# Designing a nanobody against a PaaI family thioesterase

The target was a PaaI family thioesterase from Sphingomonas lacunae.

Target sequence: MPPYARGLDVAIDGEMDGRAVLIMPWSKKVMGRPGFFHGGAITGLLELAGLVLLRDRLALEDPTARFKPINVTTSFMRGAVERDCRAVAQVERLGRNLANISAIAWQDSPDKPIASAQLAYRIRRGG

The binder was a 124-residue nanobody.

Starting sequence: QVQLVESGGGLVQTGDSLRLSCAASGRSISSFISGWFRQAPGKERELVAAIIGDGGDIYYADFAKGRFTISRDNAKNMLYLRMSSLKPEDTAVYYCAAKLRSTKNIDPDSKIYWGQGTQVTVSS

Folding the sequences together gives this model.
């Protein structure tokens, strides 16, 4: 668990096509403007979804692989109100040293996302 | 905890097909990222193929692409490796392996569970 994620109380809430679905509960810790999540908390959720997906993807190939986000572009589409937020990520490309990931976050339906992200991760392999 | 037992190995000829089976017990195989490794004498253990979910992402090593197929039967709690067009260089002990998926825990146990292995010998 990266240090930034510890304050978000993120947990797993099932899966979508074999990809973990993350859930971030509302609390005052994640508040931005009144009644809404801080944009940084939403971006953190999206980044964590990508990290979790990549960890599973390389779990047998390279269990000691480490991932660092090196580029994050987040589009905020709707304000995230005082309810749970969910996110899921998808691998767009997986190379030896670099992964490109897309992710979406939602509250009501994945068809009506509150945010999306394009992410690049550097992969440091153990062997 | 999960226990893994491989079977289906044996002596075959170049060009033959063989299906390896891995019986999981103690926990559902669907909770794991699971796969097959092999180790030839004097060589390091290497990943052959892995499956993350039900029909999800599947990985094949370059030597396995087009010749080997990994599959999983959740109802029977089984992992399979169908090997075709076998070559003498495929001779190895084949191991079933599993690691807990993140879909149950955001910081899952990092342990990899191993079977005891099944010998595959491909003669010319």
């Amino acid at each position: 668990m990266p240090p930034y994620a510890r304050g978000l109380d993120v947990a797993i809430d099932g899966e979508m096509d074999g990809r973990a679905v993350l859930i971030m509960p509302w609390s005052k810790k994640v508040m931005g403007r009144p009644g809404f999540f801080h944009g940084g908390a939403i971006t953190g959720l999206l980044e964590l979804a990508g990290l979790v997906l990549l960890r599973d993807r390389l779990a047998l190939e390279d269990p000691t692989a480490r991932f660092k986000p090196i580029n994050v572009t987040t589009s905020f589409m709707r304000g995230a109100v005082e309810r749970d937020c969910r996110a899921v990520a998808q691998v767009e490309r997986l190379g030896r040293n670099l992964a490109n990931i897309s992710a979406i976050a939602w509250q009501d339906s994945p068809d009506k996302p509150i945010a999306s992200a394009q992410l690049a991760y550097r992969i440091r392999r153990g062997g | 905890q999960v226990q893994l037992v491989e079977s289906g190995g044996g002596l075959v000829q170049t060009g033959d097909s063989l299906r390896l089976s891995c019986a999981a017990s103690g926990r559902s195989i669907s909770s794991f990222i699971s796969g097959w490794f092999r180790q030839a004498p004097g060589k390091e253990r290497e990943l052959v193929a892995a499956i993350i979910g039900d029909g999800g992402d599947i990985y094949y090593a370059d030597f396995a692409k087009g010749r080997f197929t990994i599959s999983r039967d959740n109802a029977k709690n089984m992992l399979y490796l169908r090997m075709s067009s076998l070559k003498p260089e495929d001779t190895a002990v084949y191991y079933c392996a599993a690691k807990l998926r993140s879909t149950k825990n955001i910081d899952p146990d990092s342990k990899i569970y191993w079977g005891q292995g099944t010998q595959v010998t491909v003669s010319s």

The site comprised a helical stretch of the target around R55 and D56, the following loop, and nearby strand and N-terminal residues. Numbering is sequential along each chain, with no antibody scheme. Every structure and binding outcome here was computed, and none was measured. Each trial mutated the reference, the best binder so far.

## 1. Y59R+K99G

Binder Y59 in CDR2 lay against target E61, and K99 in CDR3 against target A59. Binding-wise, the variant was predicted to be severely impaired. No reliable pose emerged; removing both the ring and the lysine chain may have cost contact surface.

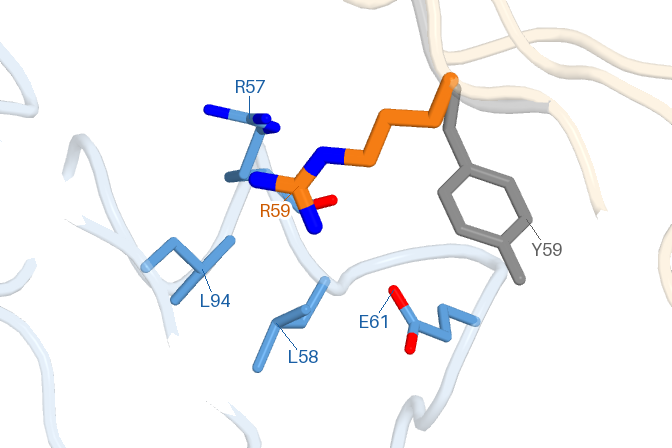
Y59R on the earlier pose near target R57, L58, E61 and L94, with the old side chain gray, the new orange and target residues blue. The close-ups each come from a single predicted structure, whose polar contacts are dashed; only those that persist from model to model count as bonds in the text.

## 2. I33T+S34Q

In CDR1, I33 contacted target D56 and L60, while S34 grazed L60. Following these mutations, the binder was expected to bind far less tightly. Its placement was uncertain, and polar threonine may have suited the leucine poorly.

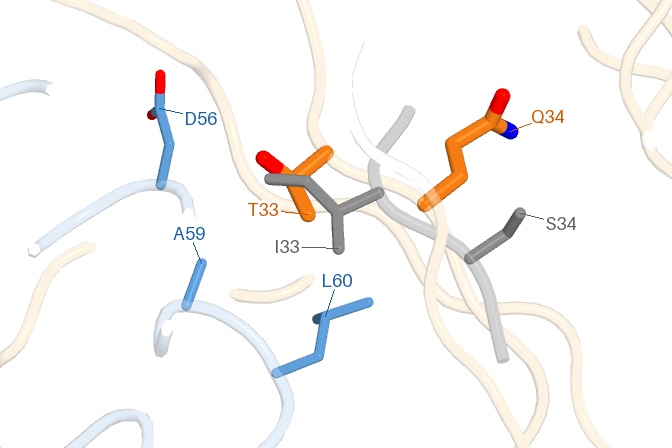
I33T+S34Q beside target D56, A59 and L60.

## 3. K99R+R101Y

In CDR3, K99 touched target A59, and R101 formed a salt bridge with target E15. Modelled binding was enhanced, and this variant became the reference.

The pose shifted. R99 hydrogen-bonded to the backbone of target P63 and A65, despite the nearby positive charge of target R66. Y101 lay against target R55, D56 and A59 and hydrogen-bonded to D56. Binder F37 moved from target L60 to P63 and T64. Arginine offers several hydrogen-bond donors, and tyrosine a broad ring with a hydroxyl, so either could have helped offset the lost salt bridge.

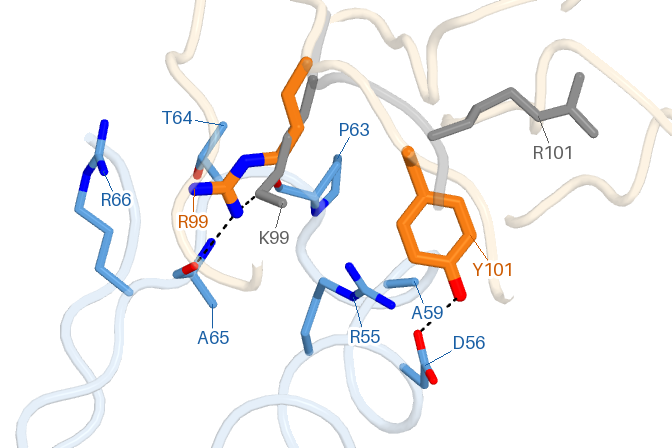
R101Y+K99R, with the old binder on the new pose, near target R55, D56 and P63 to R66.

## 4. I52L+L100Y+S110G

CDR2 residue I52 rested on target L60. In CDR3, L100 had no lasting contact and S110 brushed target R66. With these mutations, the predicted hold tightened, and all were carried forward.

L52 still met target L60, Y100 made no stable contact, and G110 formed a backbone hydrogen bond to target R66. Glycine's flexibility may have permitted that bond, although no mutation was tested alone.

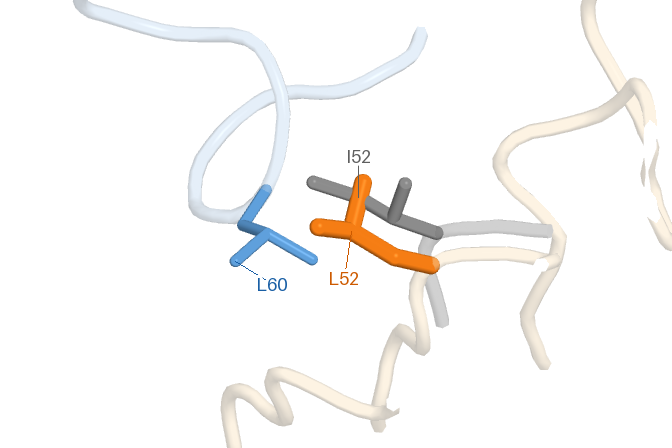
I52L beside target L60.

## 5. L52Y+R99L+S102D

Binder L52 contacted target L60, R99 bonded to the target's loop backbone, and S102 had a backbone hydrogen bond with target R55. The variant was predicted to engage much less strongly than the reference. No dependable pose resulted. Leucine cannot supply arginine's side-chain hydrogen bonds, one plausible cause.

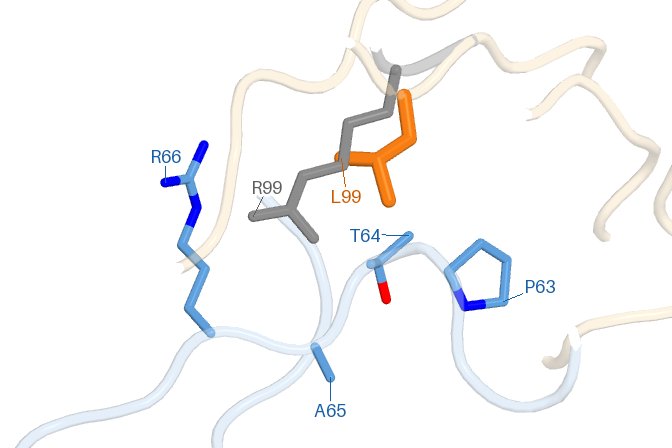
R99L on the earlier pose, near target P63 to R66.

## 6. L52E+Y59L+N105Y

Binder L52 and Y59 covered target L60, with Y59 also reaching E61; CDR3 residue N105 had a backbone hydrogen bond with target R55. Computed binding was badly impaired. The complex was poorly defined, perhaps because glutamate brought negative charge beside a leucine and near target E61.

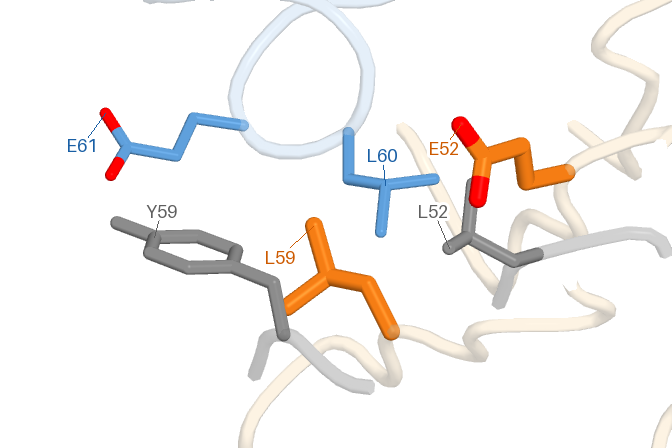
Y59L+L52E beside target L60 and E61.

## 7. Y101L+K111P

Binder Y101 spanned target R55, D56 and A59, while K111 in CDR3 skimmed target R66. The mutated binder was expected to bind far less tightly, and it had no well-defined placement. Leucine lacks the hydroxyl for bonding to target D56, and proline may have distorted CDR3.

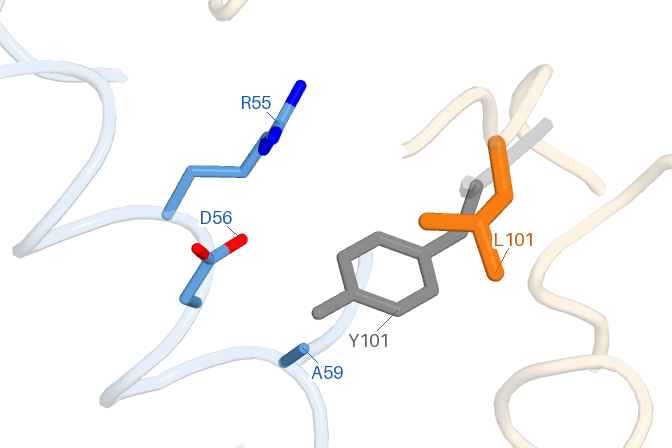
Y101L beside target R55, D56 and A59.

## 8. L52I+I106W+I112L

CDR3 residue I106 nestled among target M1, V10, A11, I12, L22 and L48. Binder L52 met target L60, and I112 met target T64. Predicted binding was greatly diminished. No trustworthy pose was found; tryptophan was possibly too bulky for that hydrophobic pocket.

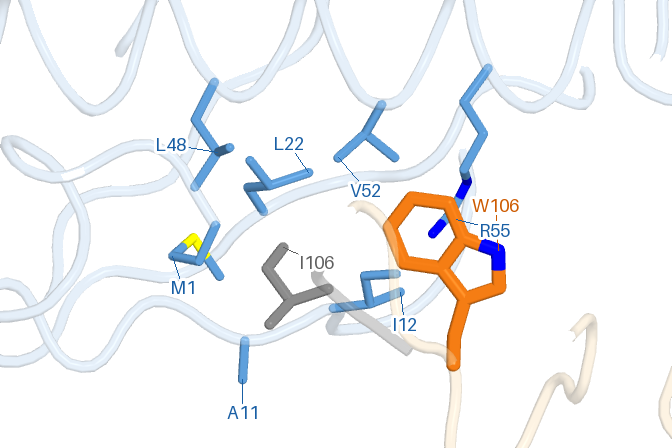
I106W on the earlier pose, among target M1, I12, L22, L48 and neighbours.

## 9. D57G+R99T

D57 in CDR2 only grazed target L60, whereas R99 bonded to the backbone of target P63 and A65. The modelled hold loosened sharply, leaving the pose unresolved. Threonine was probably too short to reach that backbone.

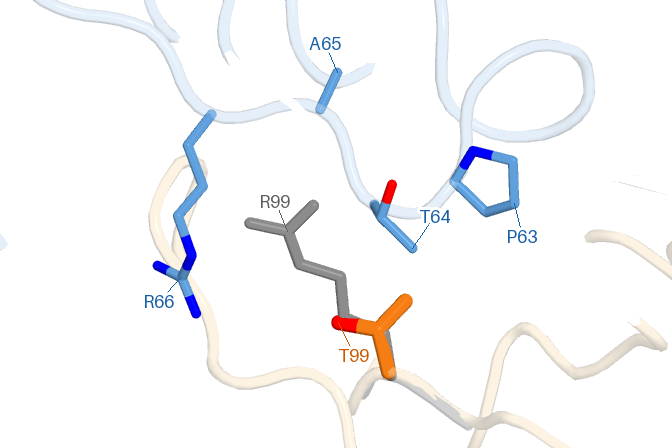
R99T on the earlier pose, near target P63 to R66.

## 10. D57T+Y101G

Binder D57 lay at the edge of target L60, and Y101 against the target's helix. This variant was predicted to engage far more weakly than the reference. Its position was uncertain. Glycine removed both ring and hydroxyl, which likely mattered more than the peripheral change.

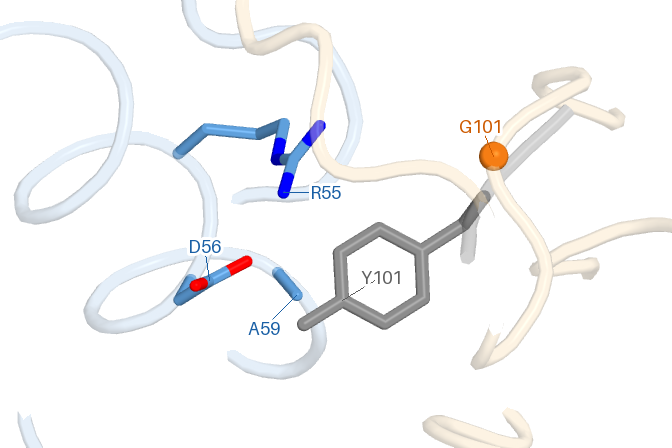
Y101G on the earlier pose, near target R55, D56 and A59.

## 11. S102H+D107E

In CDR3, S102 and D107 had backbone hydrogen bonds with target R55; D107 also touched target M1 and bonded to its backbone. Binding-wise, the variant was computed to be heavily impaired.

H102 merely brushed target R55, E107 scarcely reached target M1, and binder Y101 lost its packing against target D56. Larger side chains may have displaced the loop: even glutamate, which kept the charge, did not retain aspartate's bonds.

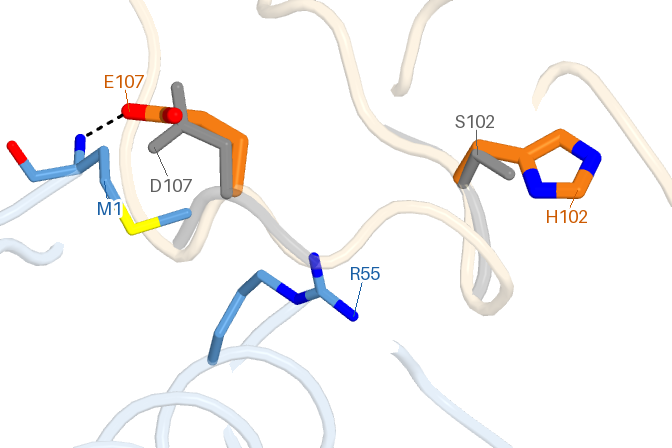
D107E+S102H beside target M1 and R55.

## 12. I33L+I106L

Binder I33 contacted target A59 and L60, and I106 occupied the hydrophobic pocket. After these mutations, much weaker binding was expected.

L33 traded target L60 for P63. L106 kept target M1, V10 and I12 but lost A11, L22 and L48. Binder D107 also lost its bond to target R55, and P108 its contact with target L48. Leucine matches isoleucine in size but branches differently, so shape probably mattered.

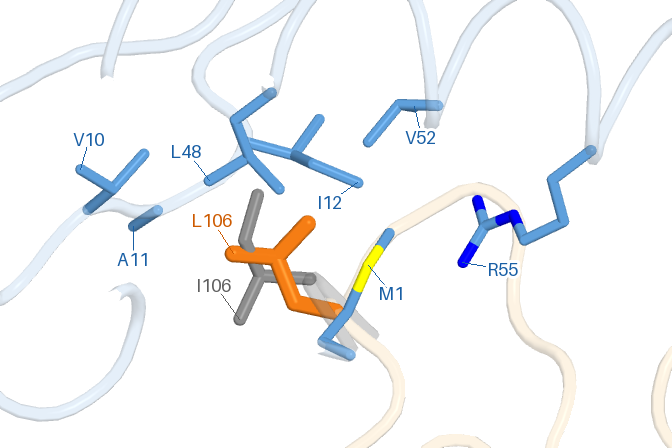
I106L among target M1, V10, I12, L48 and neighbours.

## 13. L52I+R99K+D107Y

Binder L52 touched target L60, R99 bonded to the target's loop, and D107 to target M1 and R55. Modelled binding was strongly diminished.

I52 retained its contact and K99 the hydrogen bonds. Y107 kept the bond to target R55 but lost M1, and binder P108 left target P2 and L48. This suggested disruption near the target's N-terminus, though the reversions may have contributed.

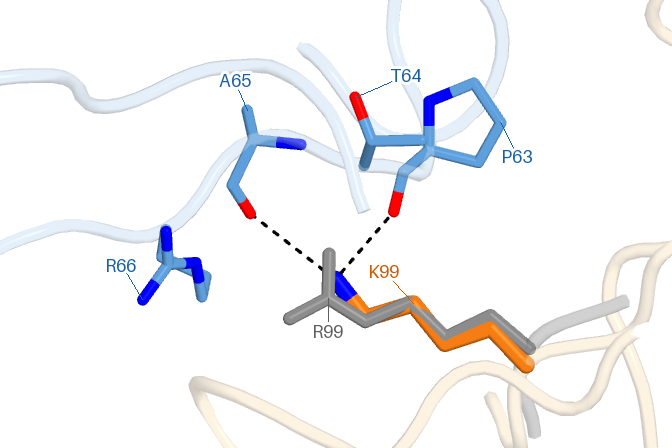
R99K beside target P63 to R66.

## 14. Y59S+P108D

Binder Y59 covered target L60 and E61, and CDR3 residue P108 sat against target P2, L48 and L51. The predicted hold loosened greatly.

In a different pose, S59 only skimmed target R57 and E61, and D108 made a backbone hydrogen bond with target R55. That bond apparently could not compensate for the hydrophobic contacts of both rings.

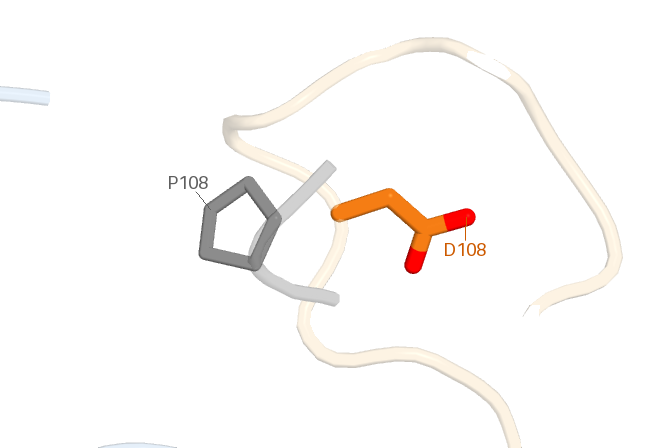
P108D, with the old binder on the new pose and no target residue close enough to draw.

## 15. S34M+G55S

Neither S34 in CDR1 nor G55 in CDR2 had a persistent target contact. The variant was predicted to engage more strongly than the reference, and replaced it. M34 and S55 made no lasting contact either, so the contacts did not explain the gain.

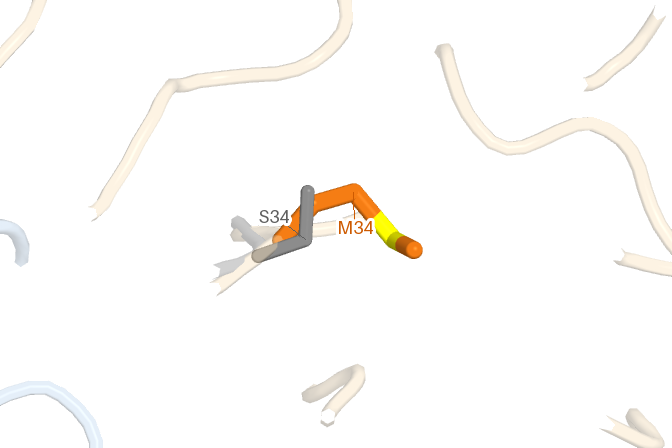
S34M, with no target residue close enough to draw.

## 16. L52S+Y101L

Binder L52 rested on target L60, and Y101 hydrogen-bonded to target D56. Computed binding was severely impaired.

S52 hardly reached target L60, and L101 kept target R55 and A59 but lost D56. Binder I106 also lost target L22, and D107 its bond to target R55. As in trials 7 and 10, tyrosine may have been needed to seat CDR3, though it was never replaced alone.

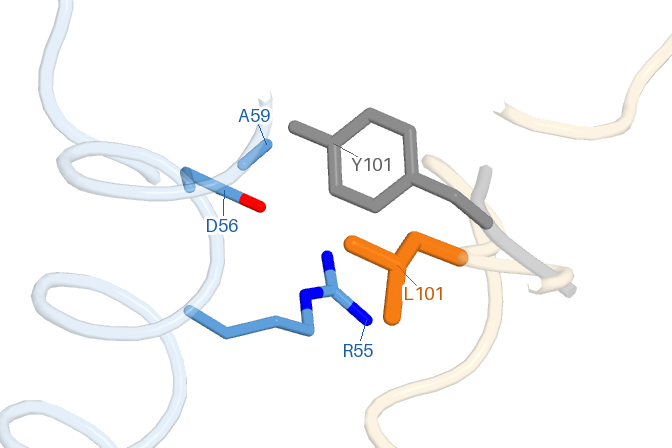
Y101L near target R55, D56 and A59.

## 17. R99E+S102G

Binder R99 bonded to the target's loop backbone near R66, and S102 to target R55. Following these mutations, far weaker binding was expected, with no credible pose. Glutamate might have attracted target R66, but it cannot donate hydrogen bonds to backbone carbonyls, possibly the more important role.

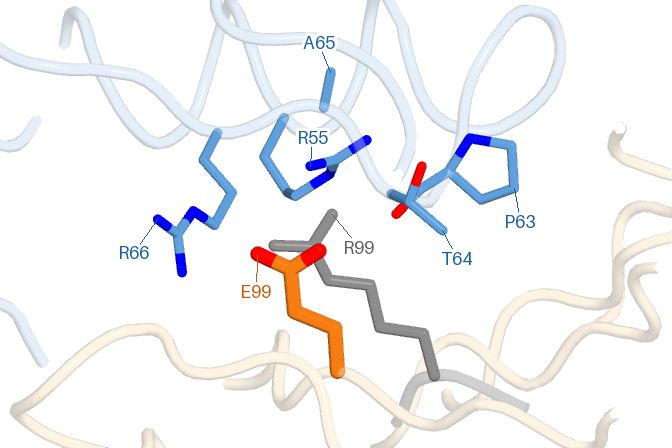
R99E near target R55 and P63 to R66.

## 18. I51F+S102E+P108D

CDR2 residue I51 grazed target L60, S102 bonded to target R55, and P108 met target P2, L48 and L51. Predicted binding was sharply diminished, and the pose was undetermined. As in trial 14, aspartate probably suited proline's hydrophobic surroundings poorly.

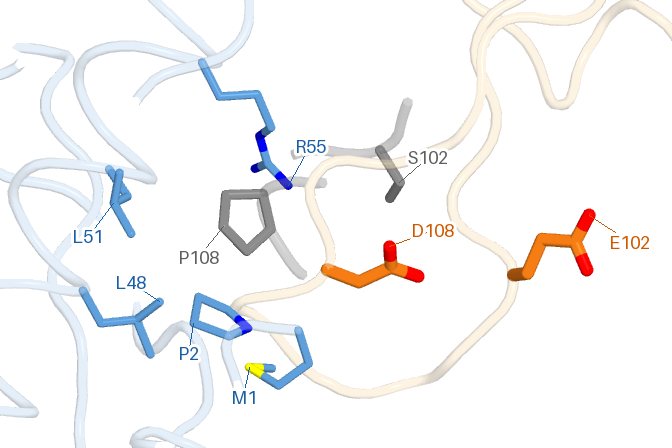
P108D+S102E on the earlier pose, near target M1, P2, L48, L51 and R55.

## What this target wants

The best design came from trial 15 and carried S34M+I52L+G55S+K99R+L100Y+R101Y+S110G. Its interface was modelled with confidence, and its predicted binding far exceeded that of the start.

Final sequence: QVQLVESGGGLVQTGDSLRLSCAASGRSISSFIMGWFRQAPGKERELVAAILGDSGDIYYADFAKGRFTISRDNAKNMLYLRMSSLKPEDTAVYYCAARYYSTKNIDPDGKIYWGQGTQVTVSS

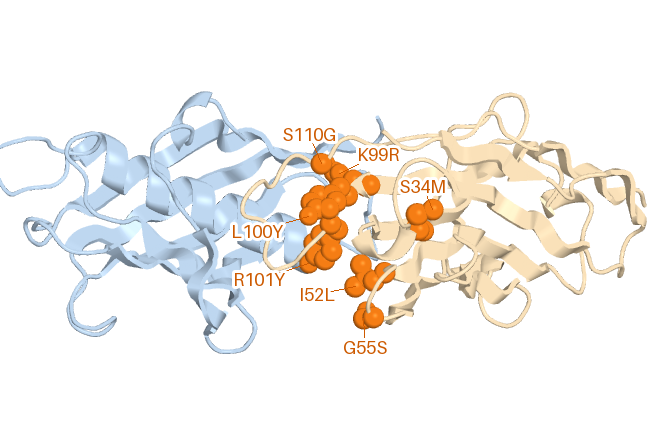
The final complex, with the target pale blue, the binder pale orange and side chains differing from the start as orange spheres.

The predictions favored an interface carried mainly by CDR3. On the hydrophobic side, they favored binder I106 in the pocket around target V10, I12, L22 and L48, and P108 against target P2, L48 and L51. On the polar side, they favored a long hydrogen-bond donor at binder 99 for the target's loop backbone, and tyrosine at 101 for target D56. Compact S102, N105 and D107 accompanied backbone bonds to target R55, as G110 did for target R66. Binder L52 and Y59 supplied nonpolar cover for target L60, with framework F37, L47 and W114 meeting target P63 or T64.

The predictions disfavored variants with larger or differently branched residues at binder 106, charge at 108, polar residues at 52, bulkier residues at 107, any tested replacement of S102, or loss of R99 or Y101. Because every trial combined mutations, these preferences for single positions remained inferences.